Biochemist: The starting design is a 68-residue minibinder with this sequence: MSKSEEEKIKEEIRKELIELAEILEEALIATIEAIKEAGGEDAAKLKLKAYKIYKAIKKVIFKLYGLV

Its target is the protease inhibitor Inh from Methylobacteriaceae, or possibly one domain of it: MRITTIQACLAAMPLLATLPAQAMAPEWQGRYRYEHDAGLTEGGSSVHVTYELALGPAGARGGCLFTARGFQTDERIVCQTRAEGPNLTVNFHRYEDGRTVNKYGVAVYKPGEPLFTLSRADGAGLLTRWQALEPDGESVSQNGAFFSKVR

Predicted complex (target, then binder):
Amino acid sequence: MRITTIQACLAAMPLLATLPAQAMAPEWQGRYRYEHDAGLTEGGSSVHVTYELALGPAGARGGCLFTARGFQTDERIVCQTRAEGPNLTVNFHRYEDGRTVNKYGVAVYKPGEPLFTLSRADGAGLLTRWQALEPDGESVSQNGAFFSKVR
Amino acid sequence: MSKSEEEKIKEEIRKELIELAEILEEALIATIEAIKEAGGEDAAKLKLKAYKIYKAIKKVIFKLYGLV
Repeated sequence: MRITTIQACLAAMPLLATLPAQAMAPEWQGRYRYEHDAGLTEGGSSVHVTYELALGPAGARGGCLFTARGFQTDERIVCQTRAEGPNLTVNFHRYEDGRTVNKYGVAVYKPGEPLFTLSRADGAGLLTRWQALEPDGESVSQNGAFFSKVR
Repeated sequence: MSKSEEEKIKEEIRKELIELAEILEEALIATIEAIKEAGGEDAAKLKLKAYKIYKAIKKVIFKLYGLV
């Protein structure tokens, strides 16, 4: 008579085990942008770099895409994120072409290496702490308000 | 501080940034030449060094345009 009792218990458990864990908290999903503009060259070319971070569906299959485009800059990084409390760490995974070396054949970052951390502090807006990534035109400060959520 | 004094300070900073860019360019050229003589893991380390010098030159260029 134990077989009937065991079957009833097993039937209840599988429904709870099938719920997927979310890789990205909904509050972080979207597009983030940091624009740096240093003016024009003598030839009229813009000295401007745009950094974008796309998280969740906006980050395509990987859920995280970081791009830098502009003055002598064209870099596309597939990233991975880790959320802890108010912090989101953005880690290097690979370049968009699947390699871990950049277009110059240089291993600038190691897989899993933290590039920067975003923080949502009370009343402070969105703060960035730069880690392995060193954006062009950044001041000597490693902390500040750089990214704004676009959508 | 007067506008004339401010412009003299900016000019001095420009001269220092140009000199730094020249020093970094010389270091970049030397590092590239060293890559030609190296192999394997040593060449990979030198390539990373060359890339970091290149990035430093770009930062100097951004600062120079920011003084305009």

How does the binder sit?

Structural biologist: It has two helices and finds no definite position on the target. Every structure and binding verdict here comes from prediction rather than experiment. Each variant is built on the best design so far, the reference, and compared with it.

Biochemist: Suppose K59E is introduced. Is binding predicted to drop?

Structural biologist: Yes, it is predicted to drop. The change reverses a charge on helix 2, but neither version has a reliable placement, so there are no contacts to explain the loss. Lys59 stays.

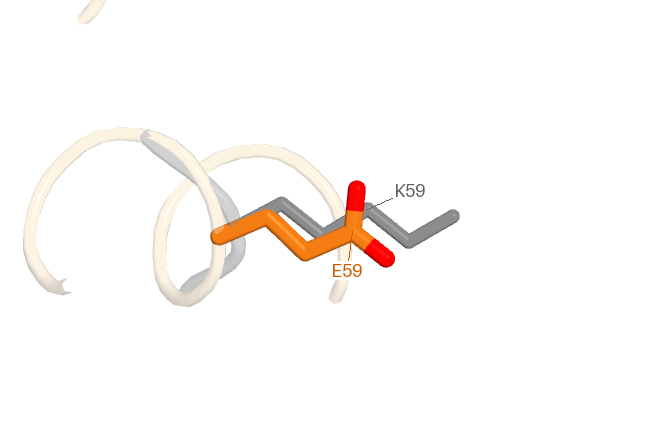
K59E, with the old side chain gray and the new one orange; target residues, blue in other close-ups, are too distant to draw. These views use one predicted model apiece and draw its polar contacts as dashes; a bond that most other predictions lack is treated as absent in the text.

Biochemist: How does K58R compare with the reference?

Structural biologist: It probably outperforms it by a wide margin, and it becomes the reference. The binder now settles into place, with Arg58 on helix 2 forming a salt bridge to target Asp136 and hydrogen bonds to target Thr73 and the backbone of target Gln72. Lysine is also positive, so the likely advantage is arginine's flat guanidinium group, which can donate hydrogen bonds to several partners across a wider span.

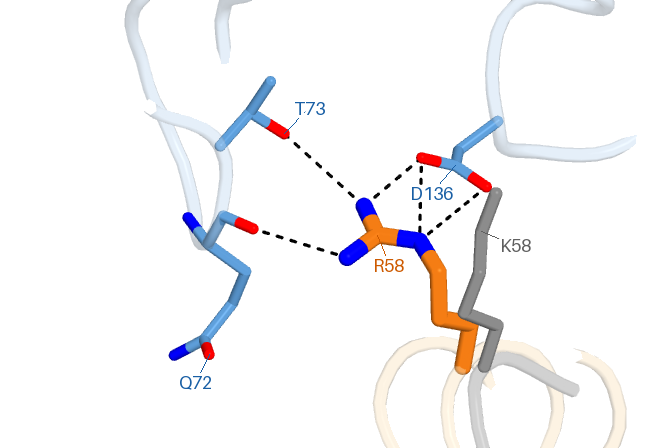
K58R with target Gln72, Thr73 and Asp136.

Biochemist: Against that reference, does Y65K improve binding?

Structural biologist: No, predicted binding declines sharply. Tyr65, near the end of helix 2, rests against target Phe71, and with lysine there the binder loses its defined placement. A flexible, charged side chain is presumably a poor substitute on that nonpolar surface. The change is dropped.

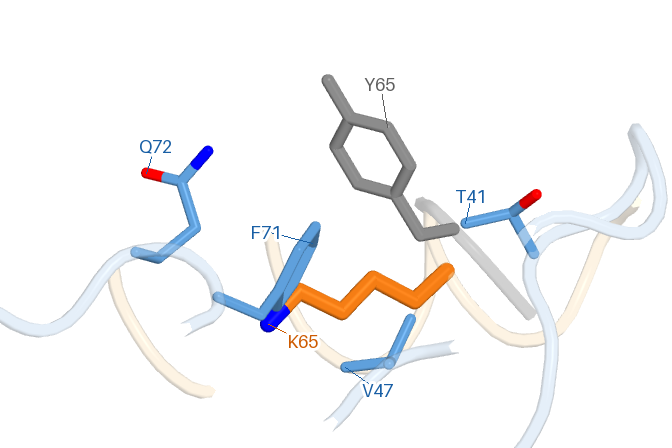
Y65K overlaid on the earlier pose, with target Thr41, Val47, Phe71 and Gln72.

Biochemist: Would you classify Y65I as affinity-enhancing, affinity-reducing or neutral?

Structural biologist: Affinity-reducing in the prediction, so it is set aside. Ile65 trades tyrosine's contact with target Phe71 for target Ala38, Gly39 and Val47, and the binder shifts. Binder Tyr51, Arg58 and Phe62 gain contacts, but binder Leu28, Ile32 and Tyr54 lose ones with the target loop from Tyr104 to Val106. Those losses may outweigh the gains.

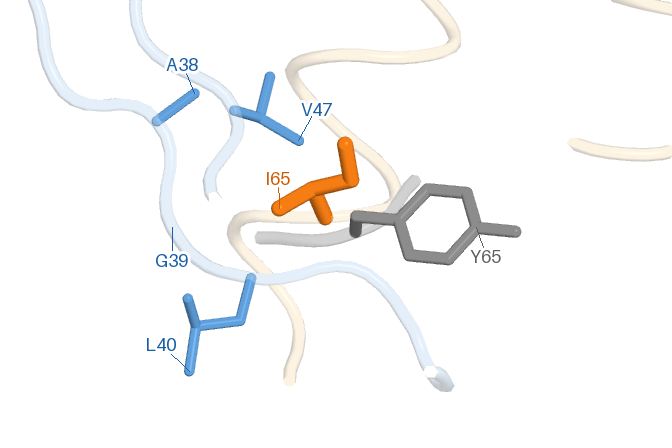
Y65I with target Ala38, Gly39, Leu40 and Val47.

Biochemist: Is Y54F worth pursuing for binding?

Structural biologist: No, it is predicted to bind far worse. Tyr54 on helix 2 lies against target Tyr104, Val106 and Val108, whereas the phenylalanine variant cannot be placed with confidence. Only the hydroxyl is removed, which suggests that it matters, although those packing contacts do not show why. Tyr54 stays.

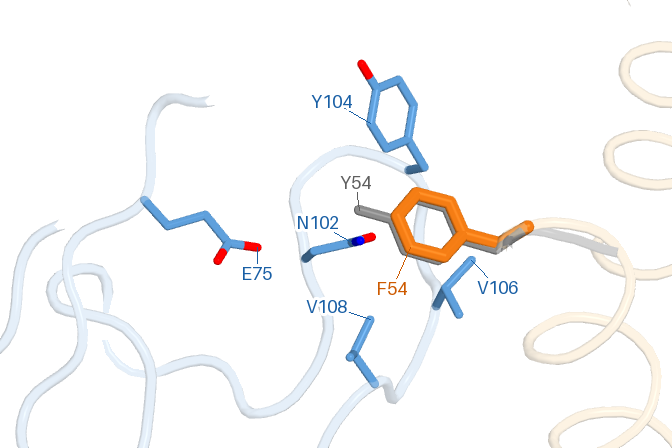
Y54F overlaid on the earlier pose, with target Glu75, Asn102, Tyr104, Val106 and Val108.

Biochemist: Does K47E strengthen binding?

Structural biologist: Yes, it strengthens predicted binding and joins K58R in the reference. Neither lysine nor glutamate at this helix 2 position touches the target consistently, though binder Phe62 gains a contact with target Ala38. The benefit may be indirect, perhaps through the binder's charge distribution.

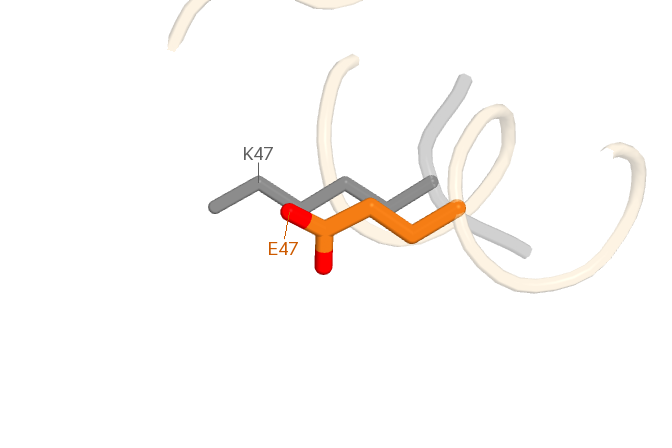
K47E, with no target residue near enough to draw.

Biochemist: Assume K10H/Y51F/F62M is introduced. Is binding predicted to drop?

Structural biologist: Yes, a drop is predicted, and the reference stands. On helix 1, His10 loses the salt bridge that Lys10 makes with target Glu42. On helix 2, Phe51 preserves tyrosine's contact with target Val108. Met62 retains phenylalanine's contacts with target Phe71 and Asp136 but misses target Ala38 and Gly137, and binder Arg58 no longer packs against that aspartate. Either the lost charge pair or the thinner packing could be responsible.

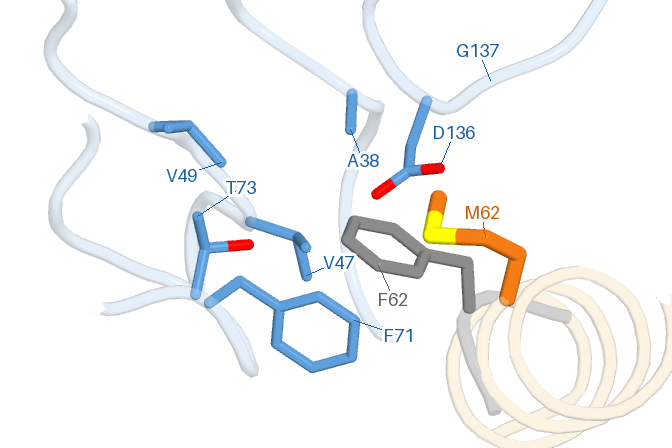
F62M with target Ala38, Val47, Phe71, Asp136 and Gly137.

Biochemist: How does L48M measure up to the reference?

Structural biologist: It probably matches it, so it is not adopted here. Neither side chain at this helix 2 position keeps a contact with the target, and exchanging similarly sized nonpolar residues plausibly disturbs little.

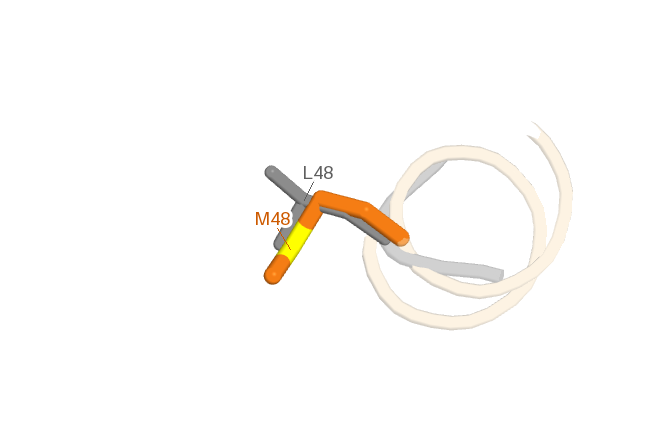
L48M, with no target residue within drawing range.

Biochemist: Does the Y51E version bind better than the reference?

Structural biologist: No, modelled binding declines. Binder Tyr51 leans on target Val108, while glutamate only grazes target Val106, Ala107 and Val108. Binder Leu67 picks up target Val47 and Phe71, but binder Arg58 and Phe62 lose some packing. A carboxylate seems ill suited to this nonpolar stretch of loop, and Tyr51 stays.

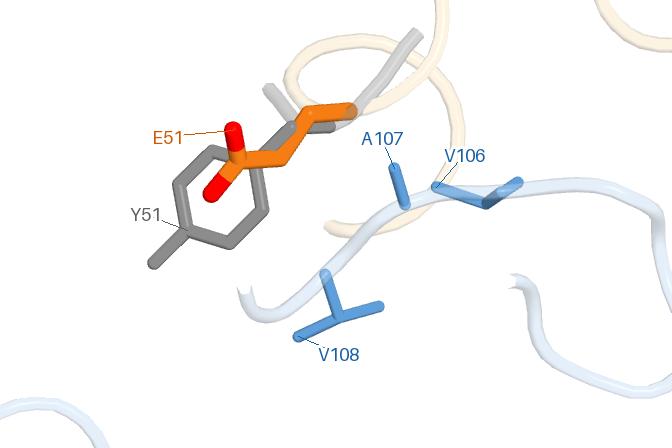
Y51E with target Val106, Ala107 and Val108.

Biochemist: Is E33K/L48M/Y65V affinity-enhancing, affinity-reducing or neutral?

Structural biologist: It is predicted to be strongly affinity-enhancing, and all three changes enter the reference. The binder shifts: Val65 sits on target Val47, whereas Tyr65 lies on target Phe71, and Met48 reaches target Val108, which Leu48 does not. Position 33 on helix 1 has no lasting contact either way. Elsewhere on that helix, Ile18 and Ala21 now cover target Phe71, and the Ala21 backbone hydrogen-bonds to target Gln72. Binder Leu28, Ile32 and Tyr54 give up some contacts with the target's Tyr104 loop.

Y65I incurs those same losses, so the added grip from helix 1 may be the difference. No single change can take the credit: L48M alone looks neutral, and the other two are not isolated.

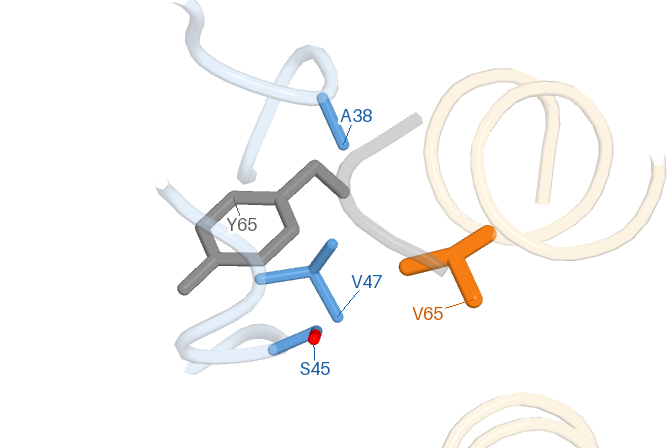
Y65V with target Ala38, Ser45 and Val47.

Biochemist: Is K55R/K59D/F62K worth taking further?

Structural biologist: No, it is expected to bind far worse. In the reference, binder Lys55 just brushes target Glu134 and Asp136, and binder Lys59 skims target Gly137. Their helix 2 neighbour Phe62 nestles against target Val47, Phe71 and Asp136. The variant has no dependable placement. Replacing that ring with a charge is the likeliest cause, though the other changes may contribute.

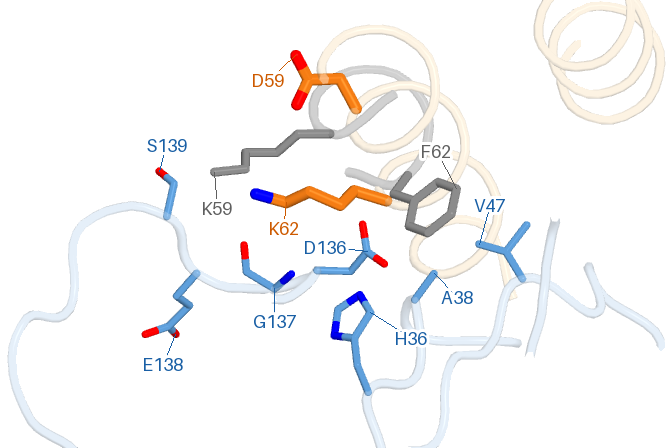
F62K and K59D overlaid on the earlier pose, with target His36, Ala38, Val47, Asp136 and Gly137.

Biochemist: Does E25D/I32M/K59T make binding stronger?

Structural biologist: No, computed binding gets much weaker, and the reference holds. Glu25 on helix 1 packs against target Gln72 and Tyr104, hydrogen-bonds to that tyrosine and forms a salt bridge with target Lys103. Aspartate, one carbon shorter, keeps only the hydrogen bond. Binder Met32 touches target Val106 as isoleucine does, and binder Thr59 sits more closely on target Gly137.

Elsewhere, binder Met48 and Lys55 gain contacts, while binder Lys36 and Glu47 let go of target Gly105 and Val106, respectively. The shorter reach at position 25 is a plausible cause, but it is not tested alone.

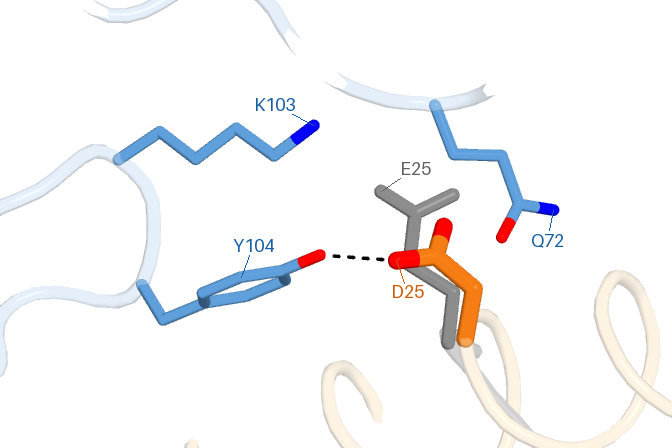
E25D with target Gln72, Lys103 and Tyr104.

Biochemist: Suppose F62M is introduced by itself. Is binding predicted to drop?

Structural biologist: Yes, it is predicted to drop steeply. Of phenylalanine's target partners, Val47, Phe71 and Asp136, methionine keeps only Asp136. The binder shifts and recovers its older contacts with the target's Tyr104 loop, but binder Ile18 and Ala21 leave target Phe71, and the backbone hydrogen bond to target Gln72 goes too. Being nonpolar is apparently not enough here; the broad, rigid ring may brace the whole arrangement. Phe62 stays.

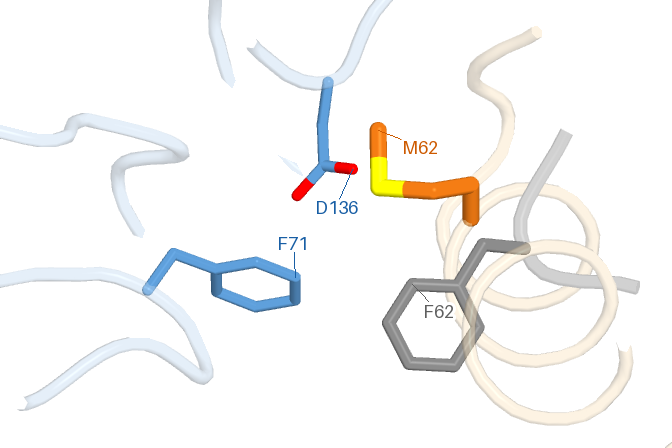
F62M with target Phe71 and Asp136.

Biochemist: How do you rate I32V against the reference?

Structural biologist: It probably matches it. Both branched side chains reach target Val106 from helix 1, so isoleucine's extra carbon seems dispensable. The reference keeps Ile32.

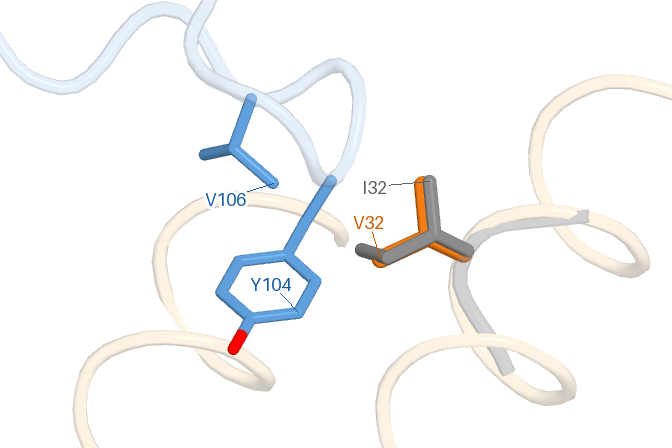
I32V with target Tyr104 and Val106.

Biochemist: Compared with the reference, does V60A improve binding?

Structural biologist: No, predicted binding is on a par. Neither valine nor alanine at this helix 2 position engages the target steadily, which may be why trimming it matters little. Val60 is retained.

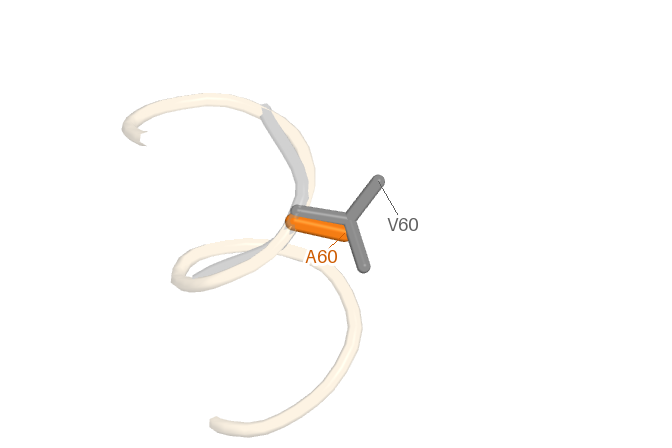
V60A, with no target residue close enough to show.

Biochemist: Which class does I18T fall into: affinity-enhancing, affinity-reducing or neutral?

Structural biologist: Neutral, as modelled. Ile18 on helix 1 touches target Val47 and Phe71, while threonine keeps only the Phe71 contact. That seems to suffice from this position, but with no gain, Ile18 stays.

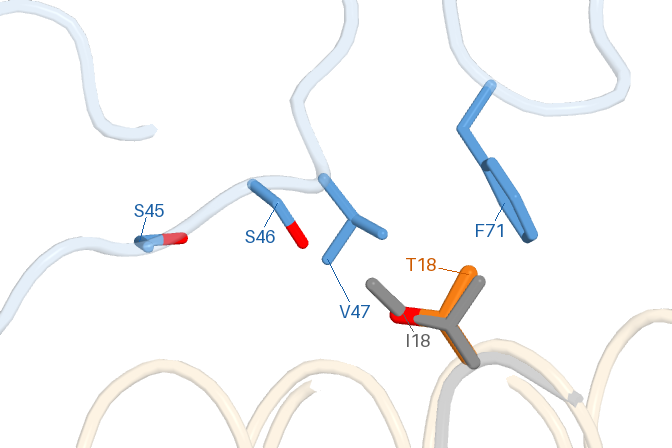
I18T with target Ser45, Ser46, Val47 and Phe71.

Biochemist: Is E22Q/E25S/Y54R worth pursuing?

Structural biologist: No, it is predicted to bind far worse. The binder adopts a different pose. Its position 22, on helix 1, goes from lightly touching target Gln72 to skirting the target's Tyr104 loop. Binder Ser25 exchanges glutamate's network for a hydrogen bond to the backbone of target Ala107. Binder Arg54 loses tyrosine's hydrogen bond to target Gln72; instead it bonds to the backbone of target Val108, pairs with target Glu113 and rests on target Ala132. These contacts apparently fail to compensate, though the three changes cannot be separated.

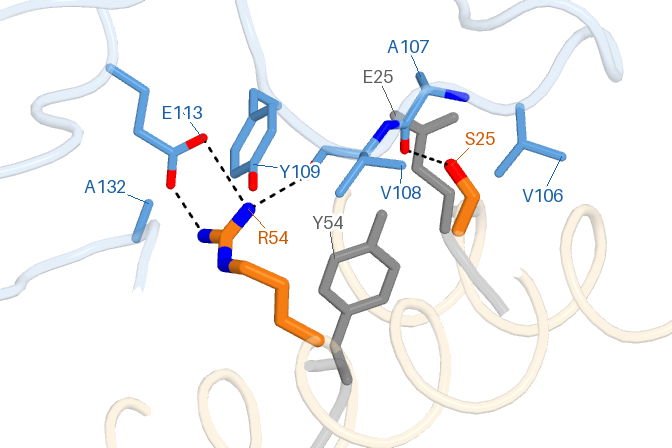
Y54R and E25S with target Val106, Ala107, Val108, Glu113 and Ala132.

Biochemist: Which design is best overall?

Structural biologist: The one carrying E33K/K47E/L48M/K58R/Y65V. It has a confidently modelled interface and is predicted to bind far better than the start. Its sequence is: MSKSEEEKIKEEIRKELIELAEILEEALIATIKAIKEAGGEDAAKLEMKAYKIYKAIRKVIFKLVGLV

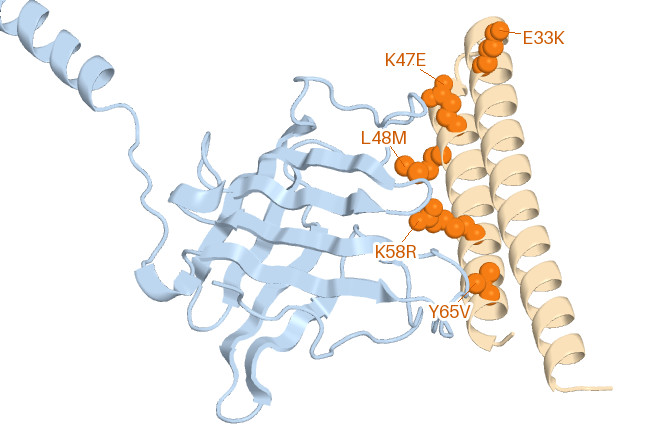
The whole final complex, with the target pale blue, the binder pale orange and side chains that differ from the start as orange spheres.

Biochemist: What does this target want from a binder?

Structural biologist: The predictions favor a polar centre flanked by two nonpolar patches. At the centre, they favor arginine at binder position 58, linking target Thr73, Asp136 and the Phe71 backbone. They also favor tyrosine at 54, which in the final pose hydrogen-bonds to target Gln72. Glutamate at 25 reaches target Lys103 and Tyr104, though the case against shorter residues there rests on combined changes.

On the target's Val47 and Phe71 patch, they favor phenylalanine at binder position 62, supported by Ala21, isoleucine or threonine at 18, and Val65, whose benefit appears only alongside other changes. On the target's Tyr104, Val106 and Val108 patch, they favor nonpolar cover from binder Tyr51, accompanied by Leu28, Ile29, Met48 and isoleucine or valine at 32.

They disfavor returning to lysine at 58, removing the hydroxyl at 54, giving up the ring at 62, or setting charged residues such as binder Glu51 or Lys65 against the nonpolar patches.